# Substitutions in a minibinder against a bacterial clan AA aspartic protease

The target was a bacterial clan AA aspartic protease, possibly a single domain of a larger protein. Its binding site comprised an exposed strand edge, neighbouring loops and a short helix, with nonpolar patches set among charged side chains. The binder was an 86-residue minibinder rich in strands. None of the designs was made or assayed; all structures and binding effects were computed.

Target sequence: MITGRVNADYEAVVVLDLQGLTGETRRLEAVVDTGFSGFLTVTPATAAELELPFLMMGRALLADGSEAQFPVHSAVVLWDDQPVSVDVEAADTTPLVGMRLLEGFRVCADAYDGGLVTIQLLT

Starting binder: RRYSLNAEAYEEDGEWYYVDDGERYYLEDSETYFIEEDGETILVANGYVDDNFVYLLIEEDEDGNYSALVSIYDVDPNNYYTTYIR

Computed backbone of the complex, before any changes:
């Protein structure tokens, strides 16, 4: 089970460990975003620091109908104590956990500042 | 394919360029923004140089000179990773 907290900005925040192919790891905070259809976003600085291998260019279709472009990289996340290969999008936003990484899990958030966040494998 | 280099960086009238091997490479359709990483504010400029998407992760020294870690990505218009952020 993965746990986190809702913050003062009403974001459901979890902490995860991101690993590059060289074995170097980085702990980061990410916001759970059920409106994001990918795995995970990271900042350009994090992608560069971990030397994440480039896969391809990506684009995100945003709520206002506009499009943003960014590089996509390969990485490994420790997710519910399991190494999971993910595609990470290097975007200039707070890191996001998307529905692709949440696949097979139940997300619960007590929607208030300091509320508990749980992400639990469905059985 | 990504590759990266360290280069001197400059801003002219709100436009960024980096210098590599004596040549200037101007970022077209550029954005400039700050990101927060481990309590540190990092200046980023991104844009296009020809058919490449380019990020500059910019540092300023005590004399006001800029240097950048330049990350360069080939753009293939027929091969995009598509997601939604709503």
């Amino acid at each position: 089970m993965i746990t986190g907290r809702v913050n003062a900005d009403y974001e459901a925040v979890v902490v995860l460990d991101l690993q590059g192919l060289t074995g170097e790891t980085r702990r980061l905070e990410a916001v759970v975003d059920t409106g994001f259809s990918g795995f995970l976003t990271v900042t350009p600085a994090t992608a560069a620091e971990l030397e994440l291998p480039f896969l391809m260019m990506g684009r995100a279709l945003l709520a206002d109908g506009s499009e943003a472009q960014f590089p996509v990289h390969s990485a490994v996340v420790l997710w519910d104590d399991q190494p999971v290969s993910v595609d990470v999008e290097a975007a200039d936003t707070t890191p996001l956990v998307g529905m692709r990484l949440l696949e097979g899990f139940r997300v619960c958030a007590d929607a208030y500042d300091g509320g508990l966040v749980t992400i639990q494998l469905l059985t | 394919r990504r590759y990266s280099l360290n280069a001197e960086a400059y801003e002219e009238d709100g436009e960024w360029y980096y210098v590599d091997d004596g040549e200037r490479y101007y970022l077209e359709d550029s954005e400039t923004y700050f990101i927060e990483e481990d309590g540190e504010t990092i200046l980023v400029a991104n844009g296009y140089v020809d058919d490449n998407f380019v990020y500059l992760l910019i540092e300023e020294d005590e004399d006001g000179n800029y240097s950048a870690l330049v990350s360069i990505y080939d753009v293939d218009p027929n091969n995009y990773y598509t997601t939604y952020i709503r």

In the starting model, binder residues 81 to 86 formed backbone hydrogen bonds with the target segment from M57 to A63 and with the target loop bearing G35 and S37. The binder's central strands lay against target P44, A45 and P71, while binder E37 and D38 formed salt bridges with target R26. Each round altered the working design, meaning the best-ranked sequence up to that point.

## Round 1: R2S

Binder R2, in the first strand, rested against target F54 and was replaced by serine. With this substitution, predicted binding improved greatly. Serine still touched F54, and binder I35 gained a contact with target T43. A long, charged side chain may have been costly beside an aromatic surface that a small one could also reach, although the contacts hardly explained so large a gain. R2S entered the working design.

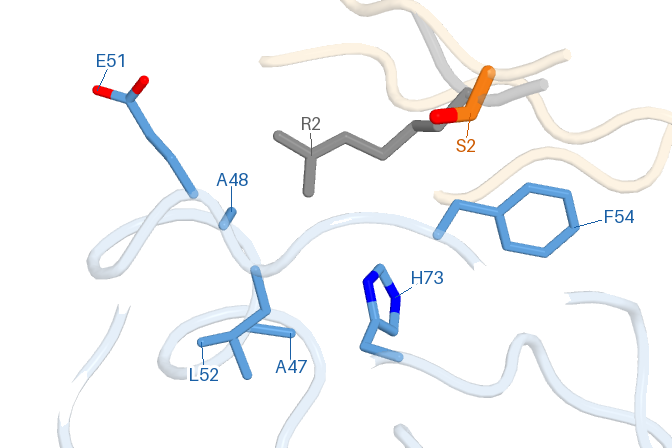
R2S beside target F54, L52 and H73, with the old side chain gray, the new one orange and target residues blue. Dashes in these pictures mark polar contacts in a single prediction; the text follows the consensus of the predictions, so the two can differ.

## Round 2: Y84F and R86K

In the binder's last strand, Y84 lay against target S37 and L61 and bonded to S37 through its backbone. Terminal R86 paired with the backbone of target G35 and touched A63. The variant was predicted to bind far less tightly than the working design and was dropped. It could not be placed reliably on the target. Both substitutions were conservative, and the earlier contacts did not explain the loss.

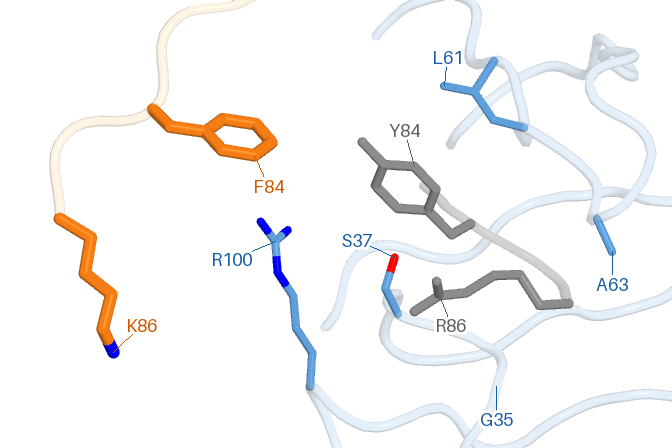
Y84F and R86K laid onto the earlier pose, near target G35, S37, L61 and A63.

## Round 3: Y73I

Isoleucine replaced binder Y73, whose ring projected from the seventh strand onto target F54, P71 and H73. The modelled interaction suffered severely, and tyrosine was retained. No dependable pose emerged. A shorter, branched side chain probably could not span this patch of rings as tyrosine had.

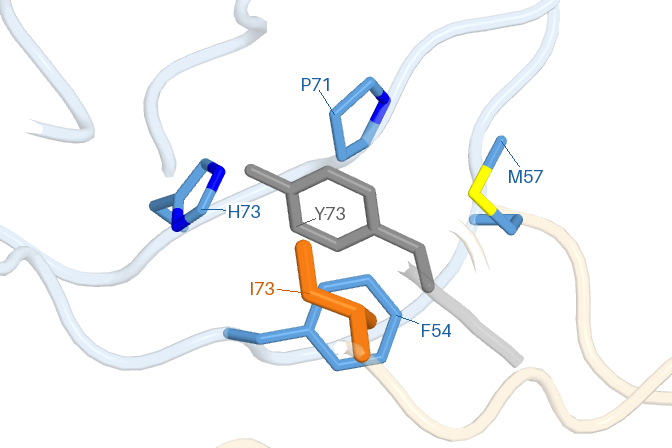
Y73I with target F54, M57, P71 and H73.

## Round 4: Y55A and T83H

Binder Y55, in the sixth strand, covered target P44 and P71 and hydrogen-bonded to the backbone of A90. Binder T83 paired with the target strand at R59 and L61, touched F36 and bonded to E89. The computed outcome was a large loss of binding, and the pair was rejected. The model gave no trustworthy placement. Alanine may have left a cavity, or histidine may have crowded the paired strands, but the effects could not be separated.

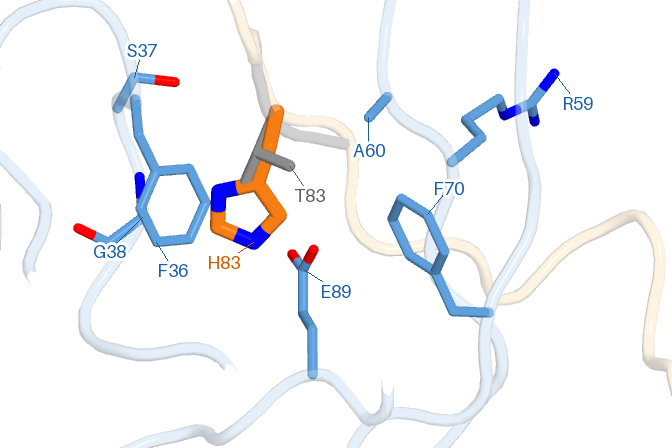
T83H among target F36, R59 and E89.

## Round 5: D38S

Binder D38, a loop residue, formed a salt bridge with target R26 while lying near the like charge of target E49. On its replacement by serine, predicted binding fell sharply, so aspartate stayed. The variant had no well-defined pose. The attraction to R26 was probably worth more than any relief from repulsion by E49.

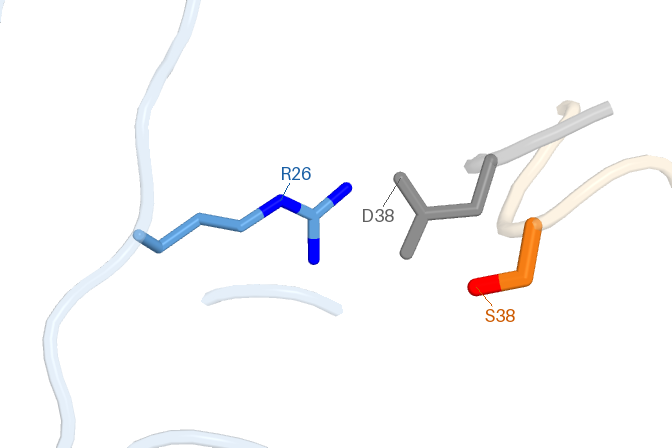
D38S laid onto the earlier pose, beside target R26.

## Round 6: I35L

Binder I35, in the fourth strand, touched target T43 and was exchanged for its isomer leucine. The variant was expected to bind about as tightly as the working design and was not adopted. Leucine kept the T43 contact, while binder E37 lost its contact with target A45. The position appeared to accept either branching pattern.

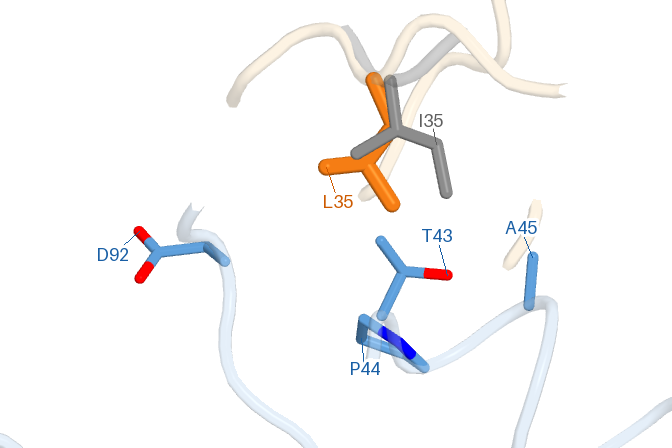
I35L near target T43, P44 and A45.

## Round 7: Y80W

Binder Y80, in the loop before the last strand, lay across target M57, G58, R59 and Q69. The predicted interaction benefited from tryptophan there. The new ring covered the same residues, and binder F53 gained a contact with target F70. Glycine leaves the backbone exposed, so the surface around target G58 plausibly suited a broader, flat ring. Y80W was carried forward.

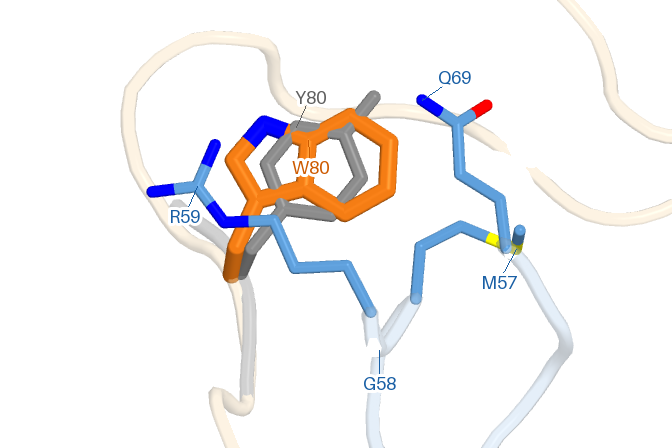
Y80W against target M57, G58, R59 and Q69.

## Round 8: L57F and Y73M

Binder L57, in the sixth strand, met the target helix at P44 and A45, and binder Y73 met target F54, P71 and H73. The outcome was a predicted loss of binding, and neither substitution was kept. Phenylalanine additionally reached target A48, but methionine no longer touched H73, and nearby packing shifted. Together with round 3, this suggested a preference for a ring at binder position 73, although the added bulk at 57 could also have contributed.

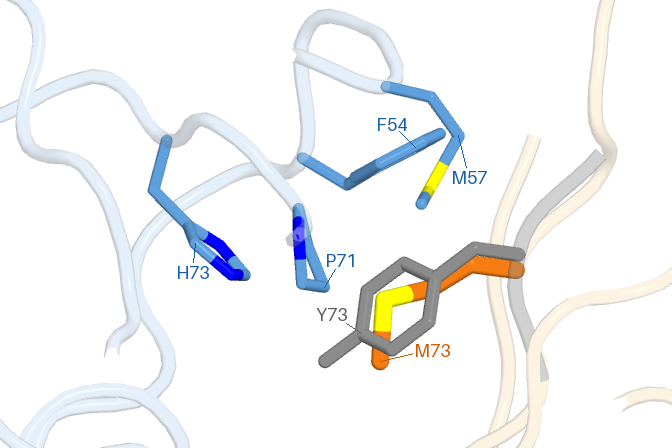
Y73M with target F54, P71 and H73.

## Round 9: E37N and Y55F

Binder E37, in the fourth strand, formed a salt bridge with target R26 and hydrogen bonds with T43 and T46. Binder Y55 lay on target P44 and P71 and bonded to the A90 backbone. With both substituted, computed binding weakened, and the working design stood. Asparagine bonded to target R26 and E49 but gave up the salt bridge and the threonine bonds. Phenylalanine kept the proline contacts and touched A90 without bonding to it. The lost polar interactions were a likely cost, though neither substitution was tested alone.

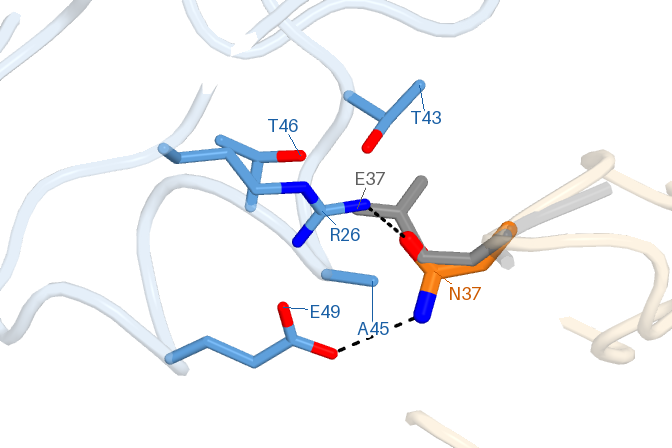
E37N among target R26, T43, T46 and E49.

## Round 10: R1K and R86P

At the binder's two ends, R1 grazed target F54, and R86 bonded to the backbone of target G35 and touched A63. The variant's predicted affinity roughly matched that of the working design, which was retained. Lysine remained peripheral. Proline, which has no backbone NH, rested on G35 without the hydrogen bond, and binder Y84 and I85 lost some packing. The terminal bond therefore seemed dispensable in this setting.

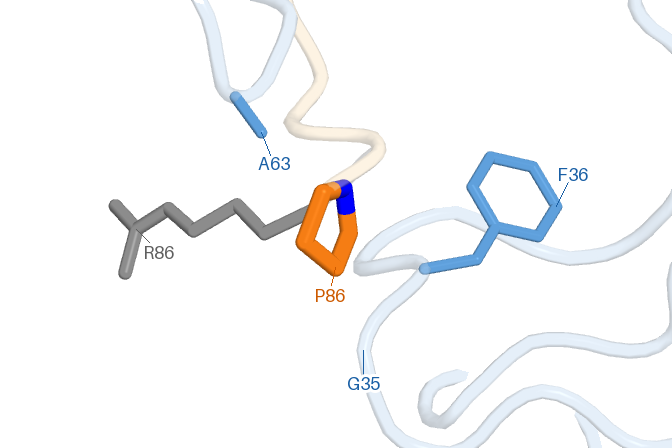
R86P beside target G35, F36 and A63.

## Round 11: N79I and T83R

Binder N79, in a loop, only brushed target M56 and M57, whereas T83 sat within the strand pairing and bonded to target E89. The modelled interaction suffered heavily, and the pair was discarded. No reliable complex was obtained. As in round 4, a larger residue at position 83 may have fitted poorly, even one complementary in charge to E89. Both rounds, however, included a second substitution.

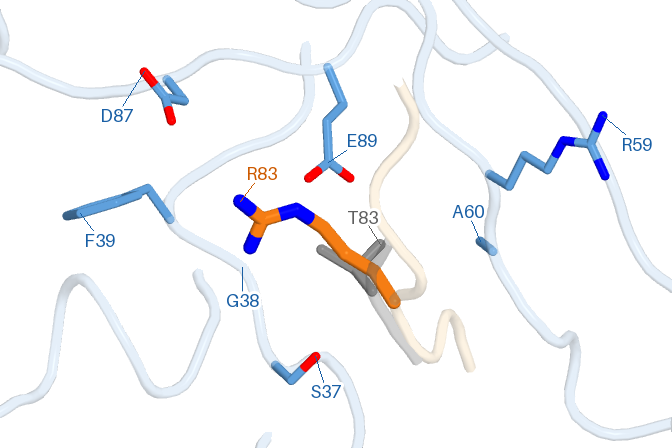
T83R among target S37, R59, D87 and E89.

## Round 12: N46Q and Y55I

Binder N46, in the fifth strand, had no persistent target contact. Binder Y55 covered target P44 and P71 and bonded to A90. The outcome was a gain in predicted binding, and both substitutions joined the working design. Glutamine just reached target Q69, while isoleucine kept the proline contacts without the hydrogen bond. Nonpolar packing thus appeared to be the main role of position 55, which made E37N the likelier liability in round 9. The gain itself could not be assigned to either substitution.

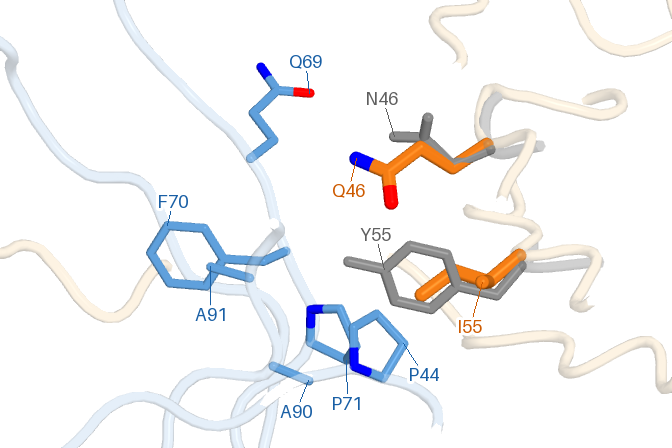
Y55I and N46Q with target P44, Q69, P71 and A90.

## Round 13: F53I and L69Q

Binder F53, in the sixth strand, pressed against target M57 and P71, while L69, in the seventh, skimmed target A48. With these substitutions, predicted binding deteriorated greatly, and neither was kept. The variant's placement was uncertain. Loss of the ring seemed the more direct cause, but a polar residue at 69 might also have disturbed the binder's own sheet.

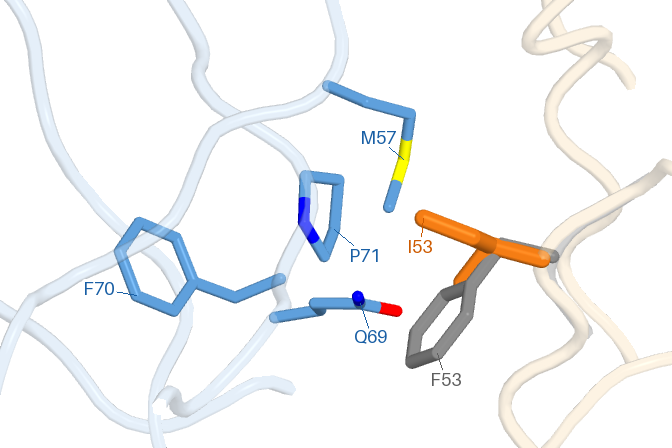
F53I laid onto the earlier pose, near target M57, F70 and P71.

## Round 14: R1G and Y84E

Binder R1 made only glancing contact with target F54. Binder Y84 lay against target S37 and L61, its backbone bonded to S37. The variant was predicted to bind more tightly and became the working design. Glycine stayed marginal, and glutamate preserved the backbone bonds while losing the ring's packing. Binder T82 also lost contact with target R59, and binder T83 with target F36. These losses did not explain the gain, but an aromatic ring at 84 was evidently not required.

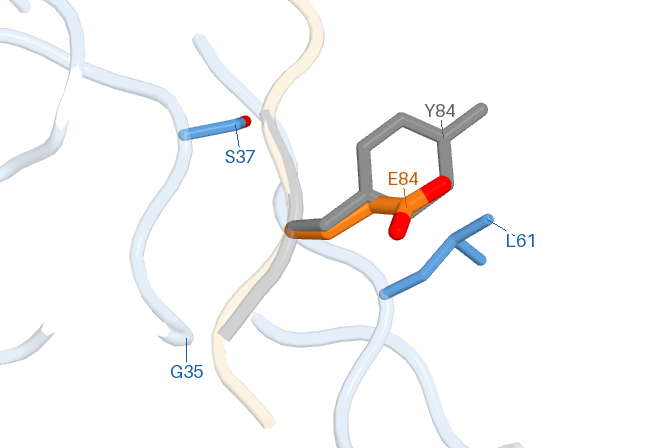
Y84E beside target G35, S37 and L61.

## Round 15: W80G and Y81I

Binder W80 covered the target surface around G58. Its neighbour Y81 paired with the backbone of target M57 and R59, touched M56, V72 and E89, and hydrogen-bonded to D87. The computed interaction suffered greatly, and both aromatics were retained. Glycine scarcely reached target M56 and M57, and isoleucine touched only R59, without the backbone bonds. Removing both rings probably loosened this end of the strand pairing, though their separate shares were unknown.

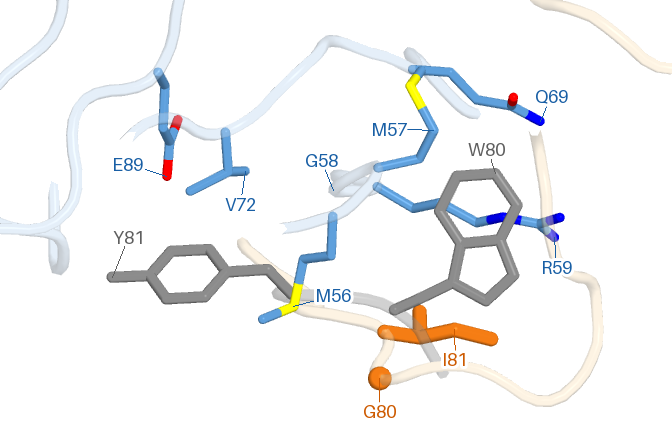
W80G and Y81I with target M56, M57, G58, R59 and V72.

## Round 16: F53D

Aspartate replaced binder F53, which lay against target M57 and P71. The outcome was a large predicted loss of binding, and phenylalanine stayed. Aspartate made no lasting contact with the target. A short, charged group was presumably a poor partner for methionine and proline, and round 13 was also consistent with a need for the ring.

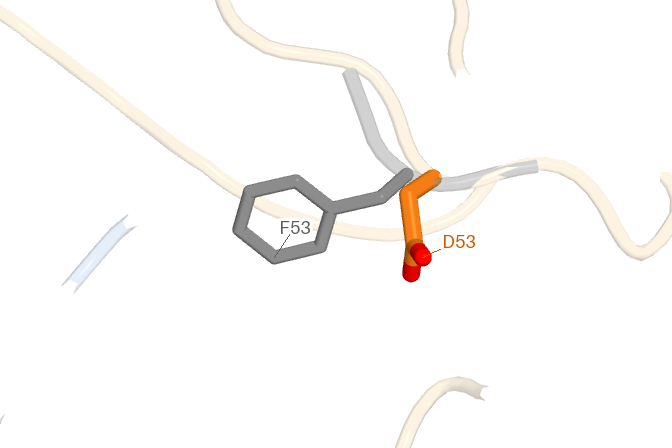
F53D, with the old binder laid onto the new pose and no target residue near enough to be drawn.

## The final design

The best design was the one reached in round 14, carrying R1G, R2S, N46Q, Y55I, Y80W and Y84E. It ranked far above the start in predicted binding, and its interface was modelled with confidence.

Final binder: GSYSLNAEAYEEDGEWYYVDDGERYYLEDSETYFIEEDGETILVAQGYVDDNFVILLIEEDEDGNYSALVSIYDVDPNNWYTTEIR

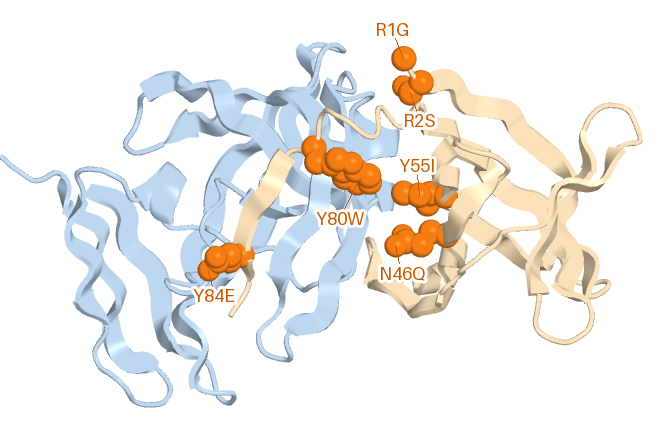
The final complex, with the target pale blue, the binder pale orange and side chains that differ from the start as orange spheres.

## What the target wanted from a binder

The predictions favored a binder strand, residues 81 to 85, paired with the target's exposed strand edge and anchored by aromatics. Tryptophan at 80 outperformed tyrosine over target G58, and tyrosine at 81 reached target D87. Compact threonine at 83 bonded to target E89, and both variants with larger residues there fared badly. Position 84 accepted glutamate with its backbone bonds intact.

On the binder's central strands, the models favored phenylalanine at 53 and tyrosine at 73 around target P71, with a substantial nonpolar residue such as isoleucine at 55. They also favored acidic residues facing target R26, clearly at binder position 38 and probably at 37, and small serine over arginine at position 2.

The changes to avoid, on these predictions, were removing the rings at 53, 73 or the 80–81 pair, placing an acid against target M57 and P71, neutralizing the partners of target R26, and probably enlarging binder residue 83.